How does a small protein grip a site where acidic side chains, hydrophobic patches and the exposed backbone of a strand all lie close together? A partner has to cover the greasy parts while satisfying the polar groups it takes away from water. That is the problem posed by a DUF2442 domain-containing protein from Alphaproteobacteria, approached here with a 70-residue minibinder. All the structures and binding changes below come from computation, not experiment.

The target sequence: MQAYRIESVHAISGTLTLVVKWRDGVEDVVDMTPVIQRSAPLRHLENHDLFSEVEVIDWGCAVGWRGDLGYGADTLHEQIRQQNMKAAG

The starting binder: QSLEDELRELYASEGGLYIRPRSDLRGIDPNDPRFENILKELGYSQFVINILKRVYAEELRRERERRRRQ

Here is the predicted structure of the unmutated complex.
């Protein structure tokens, strides 16, 4: 509950947007486009087939693609917070 | 220190992004000395190596549970 742990994740078809369900029951959406475009190791995820393979890894501490690439839950939470603040302001 | 705490520290230290060299370590037991040697050759710090050994050991435990179903 205190730590940001992910219960489930999936990609919205045809987008680079994740739907994240946290273990406390809250659901968030996050646009991963800026993260992917700014991060060379993630660039290949612009392919929607690969992006849609996202899964929860590390006991909810991260999401990942193909088991080699992980993106931490705390960082993902911060991205969501930043995007929500932009929308509100 | 729990494995979850170490993972959170690992991800925080890498800016949220982490690449695990799963293909380079395929089929190698985390306790085999070659596991650590491969990671040293790839340039991982001992801090990261210790975390990866625990992560891969836990993943192996979970895989054995899945295969136990039949």
């Amino acid at each position: 509950m205190q730590a940001y742990r992910i219960e489930s994740v999936h990609a919205i078809s045809g987008t680079l947007t994740l739907v994240v369900k946290w273990r406390d029951g809250v659901e968030d959406v996050v646009d991963m486009t800026p993260v992917i475009q700014r991060s060379a190791p993630l660039r290949h995820l612009e392919n929607h087939d690969l992006f849609s393979e996202v899964e929860v890894i590390d006991w909810g501490c991260a999401v990942g693609w193909r088991g080699d690439l992980g993106y931490g839950a705390d960082t993902l939470h911060e991205q969501i917070r930043q995007q929500n603040m932009k929308a509100a302001g | 220190q729990s494995l979850e705490d170490e993972l959170r520290e690992l991800y925080a230290s890498e800016g949220g992004l982490y690449i695990r060299p799963r293909s380079d370590l395929r089929g190698i037991d985390p306790n085999d000395p070659r596991f650590e040697n491969i990671l040293k050759e790839l340039g991982y710090s001992q801090f990261v190596i210790n975390i990866l050994k625990r992560v891969y050991a836990e993943e192996l435990r979970r895989e054995r549970e899945r295969r136990r179903r039949q």

In the starting model, the binder's strand, residues 17 to 20, pairs with the target's backbone, while its first and third helices meet the target's Trp59. Each mutant is compared with the parent sequence, meaning the best design so far.

## Isoleucine at 20

What happens on changing the binder's arginine 20 to isoleucine? The mutant is less likely to bind, by the model, and is set aside. Arg20, on the strand, forms a salt bridge with the target's Asp58, and both packs against and shares a backbone hydrogen bond with its Asp68. With isoleucine, no reliable complex emerges. An uncharged side chain probably suits these acidic neighbours poorly.

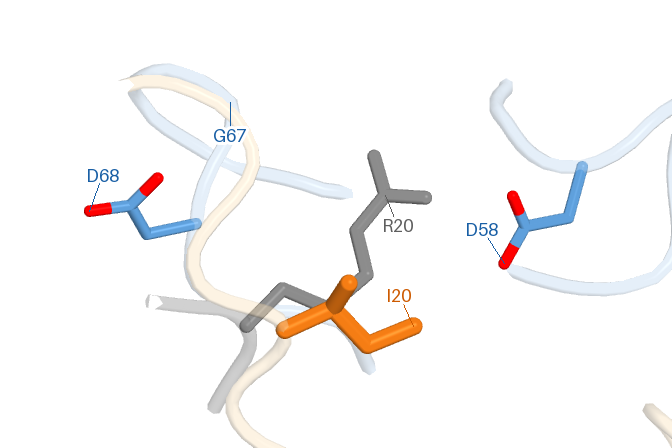
Arginine 20 to isoleucine near the target's Asp58, Gly67 and Asp68, with the old side chain gray, the new one orange and target residues blue. Here and below, any dashes link polar atoms that lie close in one sampled model; the text counts only contacts that most of the models share.

## Alanine at 58

How does the binder respond to changing glutamate 58 to alanine? Predicted binding is about the same, and the parent sequence stays. This residue of the third helix rests against the target's Trp59, and alanine does too. The long acidic side chain appears dispensable.

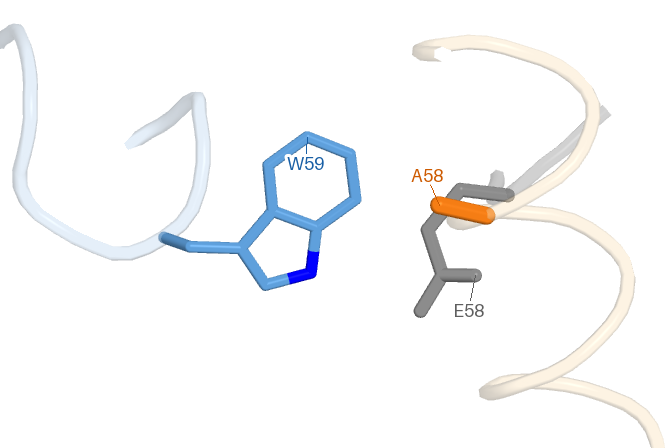
Glutamate 58 to alanine beside the target's Trp59.

## Glutamate at 16

What follows from mutating glycine 16 to glutamate? The modelled interaction gets far weaker, so glycine stays. Gly16, in the loop before the binder's strand, makes a backbone hydrogen bond with the target's Gly72, whereas the mutant cannot be placed with confidence. The loop may need glycine's small size or its unusual range of backbone angles.

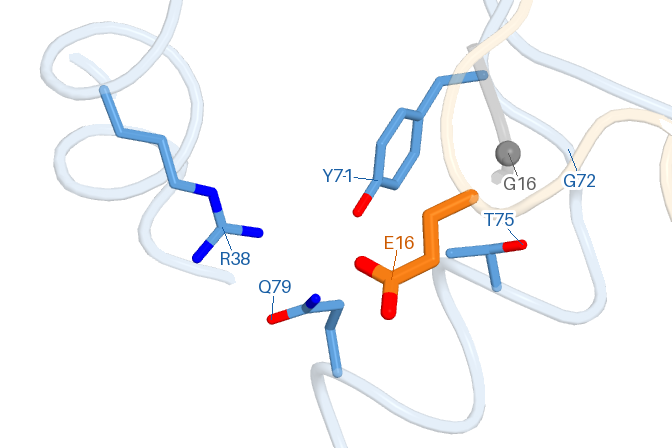
Glycine 16 to glutamate, with the target's Tyr71, Gly72 and Thr75.

## Proline at 58

And changing glutamate 58 to proline? This brings a large predicted loss and is dropped. Where glutamate leaned on the target's Trp59, there is now no dependable binding arrangement. Since alanine is tolerated, the likely cause is distortion of the binder's third helix, as proline lacks the amide hydrogen that helical bonding needs.

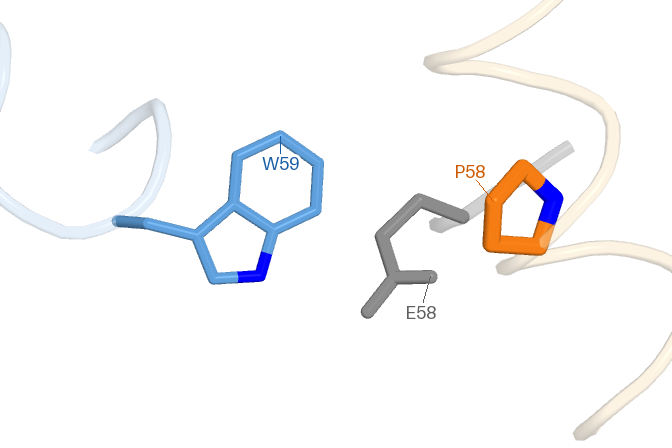
Glutamate 58 to proline next to the target's Trp59.

## Lysine at 20

What does changing arginine 20 to lysine do? It is expected to enhance affinity, and this mutant becomes the parent sequence. Lysine keeps the salt bridge to the target's Asp58, along with the backbone bond and packing at Asp68. Nearby, the binder's Ile19 gains contact with the target's Leu69, and its Arg22 with Asp68. A slimmer positive group may fit better between the acids.

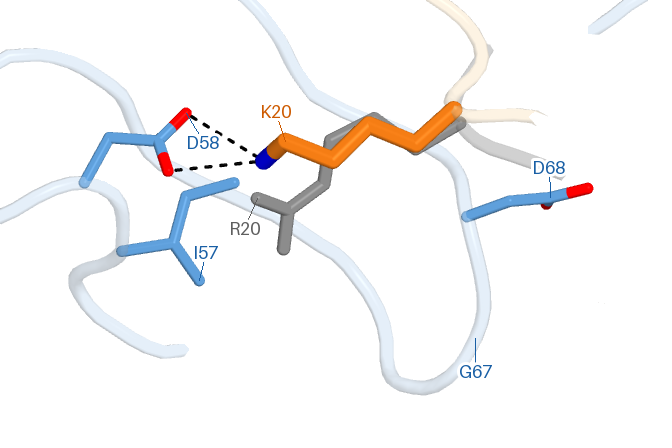
Arginine 20 to lysine, with the target's Ile57, Asp58, Gly67 and Asp68.

## Lysine at 22

How does the same exchange, arginine 22 to lysine, fare? The model predicts a loss, and Arg22 is retained. From the loop after the binder's strand, arginine hydrogen-bonds to the backbone of the target's Gly67 and packs against Gly67 and Asp68. Lysine keeps only the Gly67 packing, and the binder's Ile19 leaves the target's Leu69. Positive charge alone seems insufficient here.

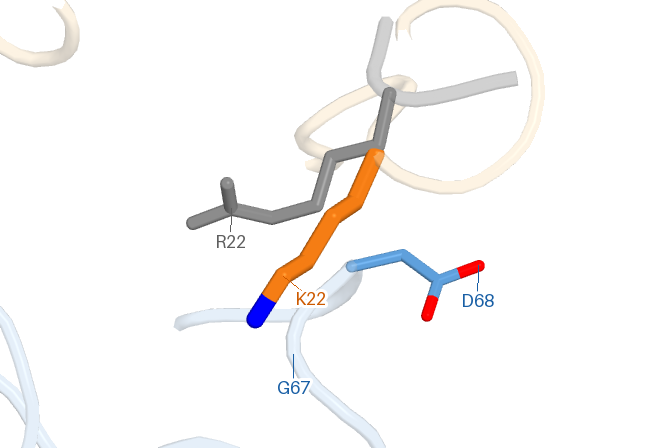
Arginine 22 to lysine by the target's Gly67 and Asp68.

## Phenylalanine at 59

What comes of mutating glutamate 59 to phenylalanine? By the model, binding becomes much less likely, and the mutation is discarded. Glu59, in the binder's third helix, touches the target's Trp59 and lies near the like charge of its Asp58. An aromatic ring would remove that repulsion, yet no convincing complex forms. The contacts do not explain this, though the ring may be too bulky.

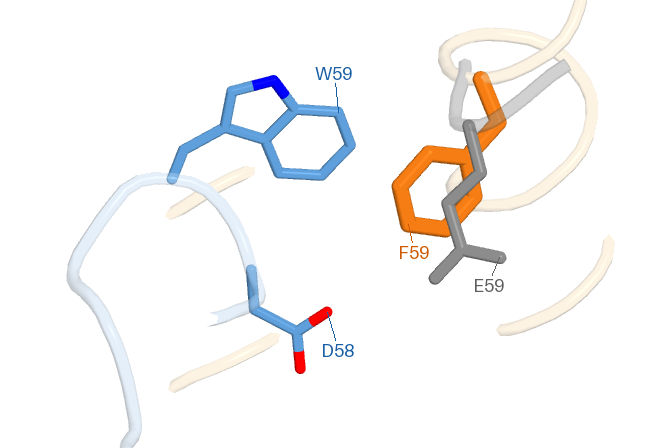
Glutamate 59 to phenylalanine near the target's Asp58 and Trp59.

## Isoleucine at 18

What is the effect of changing tyrosine 18 to isoleucine? The result is a large predicted gain, and the parent sequence now carries Ile18 and Lys20. Both old and new strand residues make a backbone hydrogen bond with the target's Gly70. The binder's Leu17 actually loses contact with the target's Tyr71, and its Ile19 with Leu69, so the contacts do not account for the gain. The benefit may lie within the binder itself.

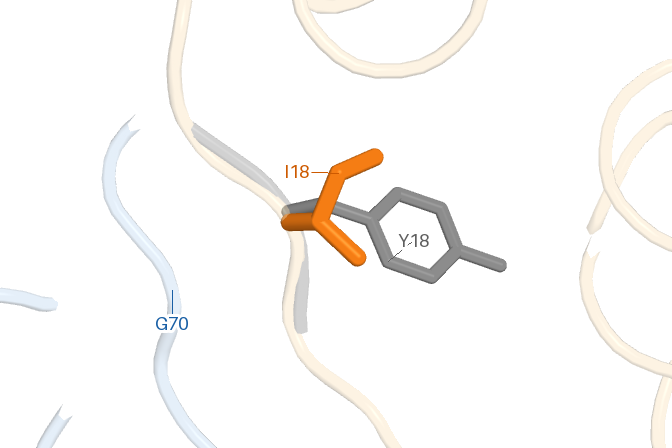
Tyrosine 18 to isoleucine opposite the target's Gly70.

## Proline at 22

What about arginine 22 to proline? Affinity is expected to fall sharply, so arginine stays. Its hydrogen bond to the target's Gly67 and packing on Asp68 give way to no lasting contact. The binder's Leu17 trades the target's Leu69 for Tyr71, while its Arg8 and Lys20 pick up the target's Tyr4 backbone and Gly67, respectively. These additions apparently cannot make up for the lost anchor.

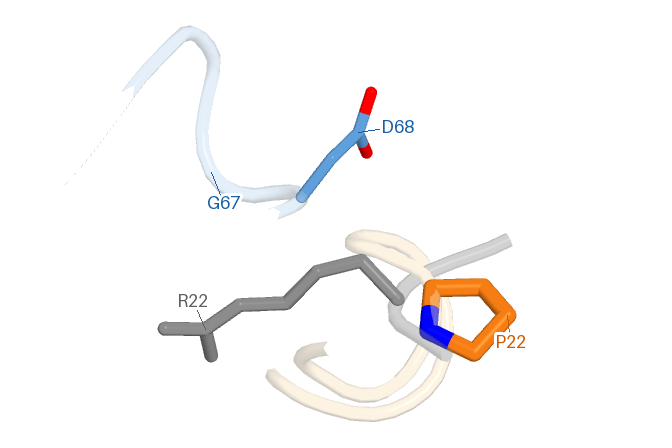
Arginine 22 to proline, with the target's Gly67 and Asp68.

## Asparagine at 22

Where does changing arginine 22 to asparagine lead? The modelled interaction weakens, and the parent sequence stands. Asparagine keeps a hydrogen bond to the target's Gly67 backbone and replaces packing on Asp68 with a hydrogen bond. Such bonds alone seem not to match arginine, which also offers length and positive charge beside the acid.

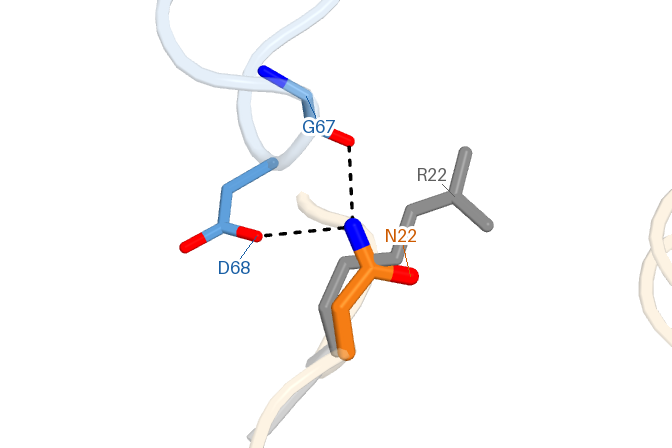
Arginine 22 to asparagine alongside the target's Gly67 and Asp68.

## Arginine at 4

What happens on mutating glutamate 4 to arginine? Predicted affinity is essentially unchanged, and Glu4 remains. In the binder's first helix, glutamate forms a salt bridge with the target's Arg5 and packs against Arg5 and Cys61. Arginine preserves the packing but puts like charges together. The salt bridge probably contributes little, perhaps because water screens it.

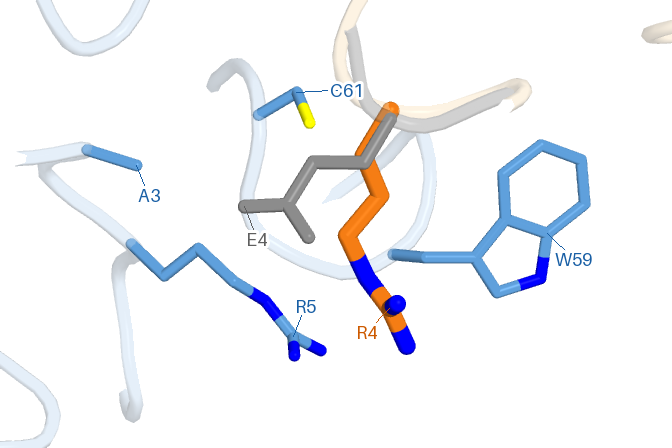
Glutamate 4 to arginine near the target's Arg5, Trp59 and Cys61.

## Glutamate at 11

How does the design take tyrosine 11 to glutamate? A large loss is predicted, and tyrosine is kept. From the binder's first helix, Tyr11 hydrogen-bonds to the target's Asp58 and packs against it, Ala62, Gly70, Tyr71 and Gly72. The mutant has no trustworthy placement. Glutamate probably fails to cover this surface, and would bring negative charge toward Asp58.

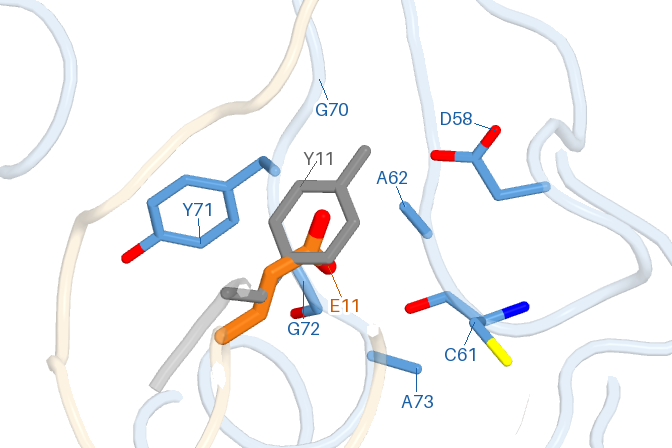
Tyrosine 11 to glutamate, with the mutant laid onto the parent's pose near the target's Asp58, Ala62, Gly70, Tyr71 and Gly72.

## Proline at 16

What results from changing glycine 16 to proline? The mutant is far less likely to bind, by the model, and is not kept. Proline preserves the backbone bond with the target's Gly72 and even adds packing on Tyr71 and Thr75, so lost contacts there are not the explanation. Together with the glutamate mutant, this suggests that the binder's loop needs a shape that glycine adopts most easily.

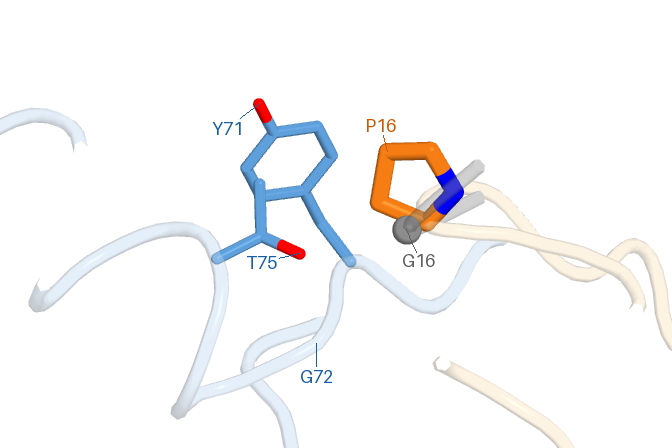
Glycine 16 to proline against the target's Tyr71, Gly72 and Thr75.

## Glutamine at 22

And arginine 22 to glutamine? The modelled interaction is much weaker, leaving the parent sequence unchanged. The bond to the target's Gly67 and the packing on Asp68 are replaced by a hydrogen bond from the binder's backbone to Asp68. The binder's Leu17 also loses the target's Leu69. Again, a neutral amide seems a poor substitute for arginine's charged tip.

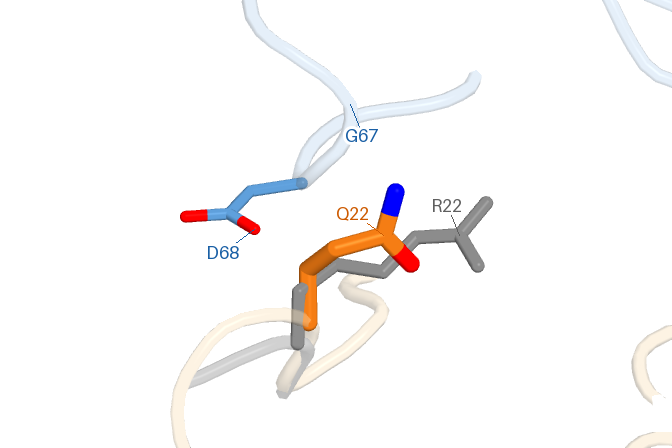
Arginine 22 to glutamine near the target's Gly67 and Asp68.

## Glutamate at 20

What does mutating lysine 20 to glutamate bring? It is expected to reduce affinity greatly, and lysine stays. Lysine bridges to the target's Asp58 and lies against Asp68, but the model finds no firm fit for the mutant. Placing another acid beside those residues probably turns attraction into repulsion.

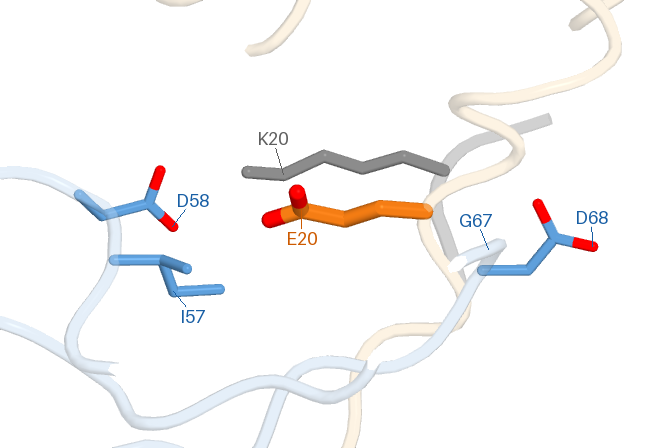
Lysine 20 to glutamate, with the target's Ile57, Asp58, Gly67 and Asp68.

## Lysine at 22 with Ile18

How does arginine 22 to lysine fare now that the parent sequence contains Ile18? This time the predicted loss is large, and arginine is again retained. Instead of bonding to the target's Gly67 and packing on Asp68, lysine only grazes Arg66, Gly67 and Asp68. Arginine's broad, flat tip may span this loop in a way that lysine's amine cannot.

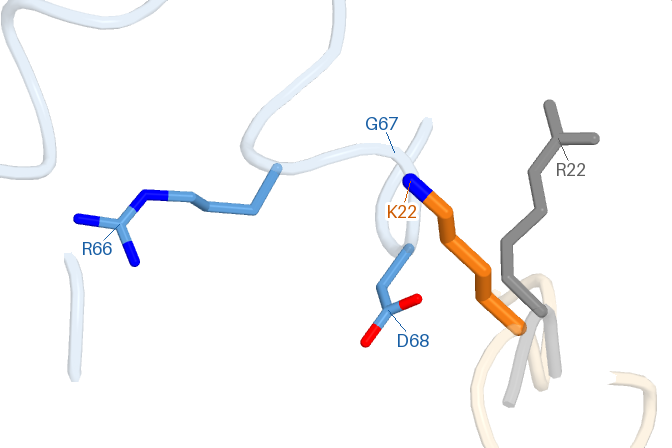
Arginine 22 to lysine beside the target's Arg66, Gly67 and Asp68.

## Phenylalanine at 18

What follows from changing isoleucine 18 to phenylalanine? The modelled interaction holds about level, so Ile18 stays. The backbone bond to the target's Gly70 persists, while the binder's Ile19 shifts from the target's Pro41 to Asp68 and Leu69. Because phenylalanine is tolerated, tyrosine's drawback may have been its hydroxyl group rather than its ring.

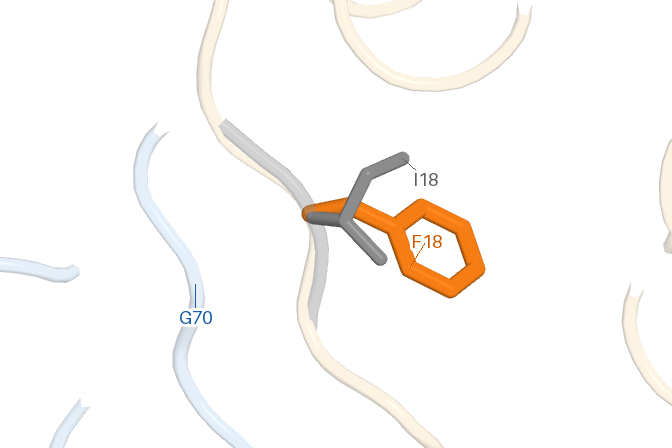
Isoleucine 18 to phenylalanine across from the target's Gly70.

## Histidine at 20

What is the outcome of changing lysine 20 to histidine? The model gives a steep loss, and the mutation is dropped. Histidine keeps the backbone bond and packing at the target's Asp68 but loses the salt bridge to Asp58. The binder's Ile19 also leaves the target's Pro41, and its Arg22 moves from Asp68 to Gly67. Shorter and mostly uncharged, histidine probably cannot do the job that lysine and arginine do.

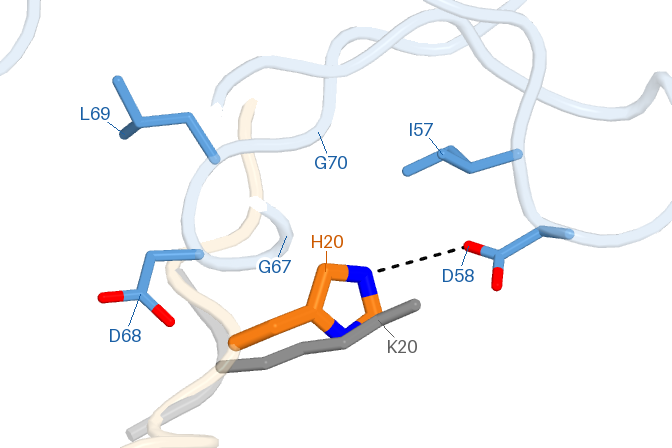
Lysine 20 to histidine near the target's Asp58, Gly67 and Asp68.

## What the target asks of a binder

Which design comes out best? It combines arginine 20 to lysine with tyrosine 18 to isoleucine, and is far more likely to bind than the starting design, by the model.

Its sequence: QSLEDELRELYASEGGLIIKPRSDLRGIDPNDPRFENILKELGYSQFVINILKRVYAEELRRERERRRRQ

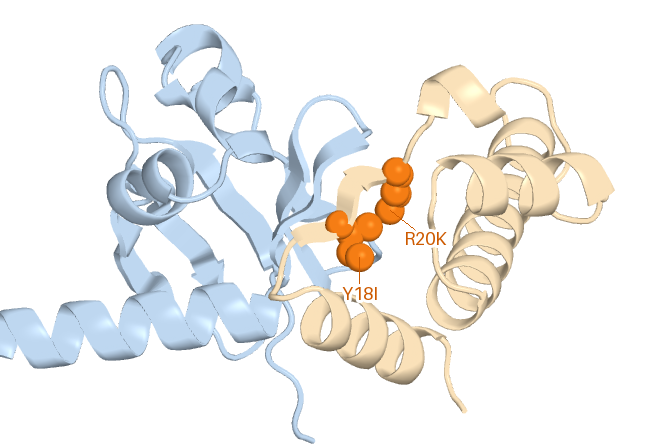
The final complex, with the target pale blue, the binder pale orange and the side chains that differ from the start as orange spheres.

The predictions favor a binder whose residues 16, 18 and 20 pair with the target's backbone at Gly72, Gly70 and Asp68. They favor glycine at 16, a nonpolar isoleucine or phenylalanine at 18, and a long positive side chain at 20, preferably lysine, to meet the target's Asp58. Arginine at 22 outperforms every replacement tried beside the target's Gly67 and Asp68, and tyrosine at 11 supplies both a broad ring and a hydrogen bond to Asp58.

In the model, the binder's Leu17 and Ile19 also cover the hydrophobic patch around the target's Pro41, its helices cradle Trp59, and its Arg8 pairs with Asp74, although Leu17, Ile19 and Arg8 are never varied. Binder position 4 tolerates charge reversal, and 58 accepts alanine. The predictions argue against glutamate at 11, 16 or 20, uncharged residues at 20 or 22, phenylalanine at 59, and proline at 16, 22 or 58.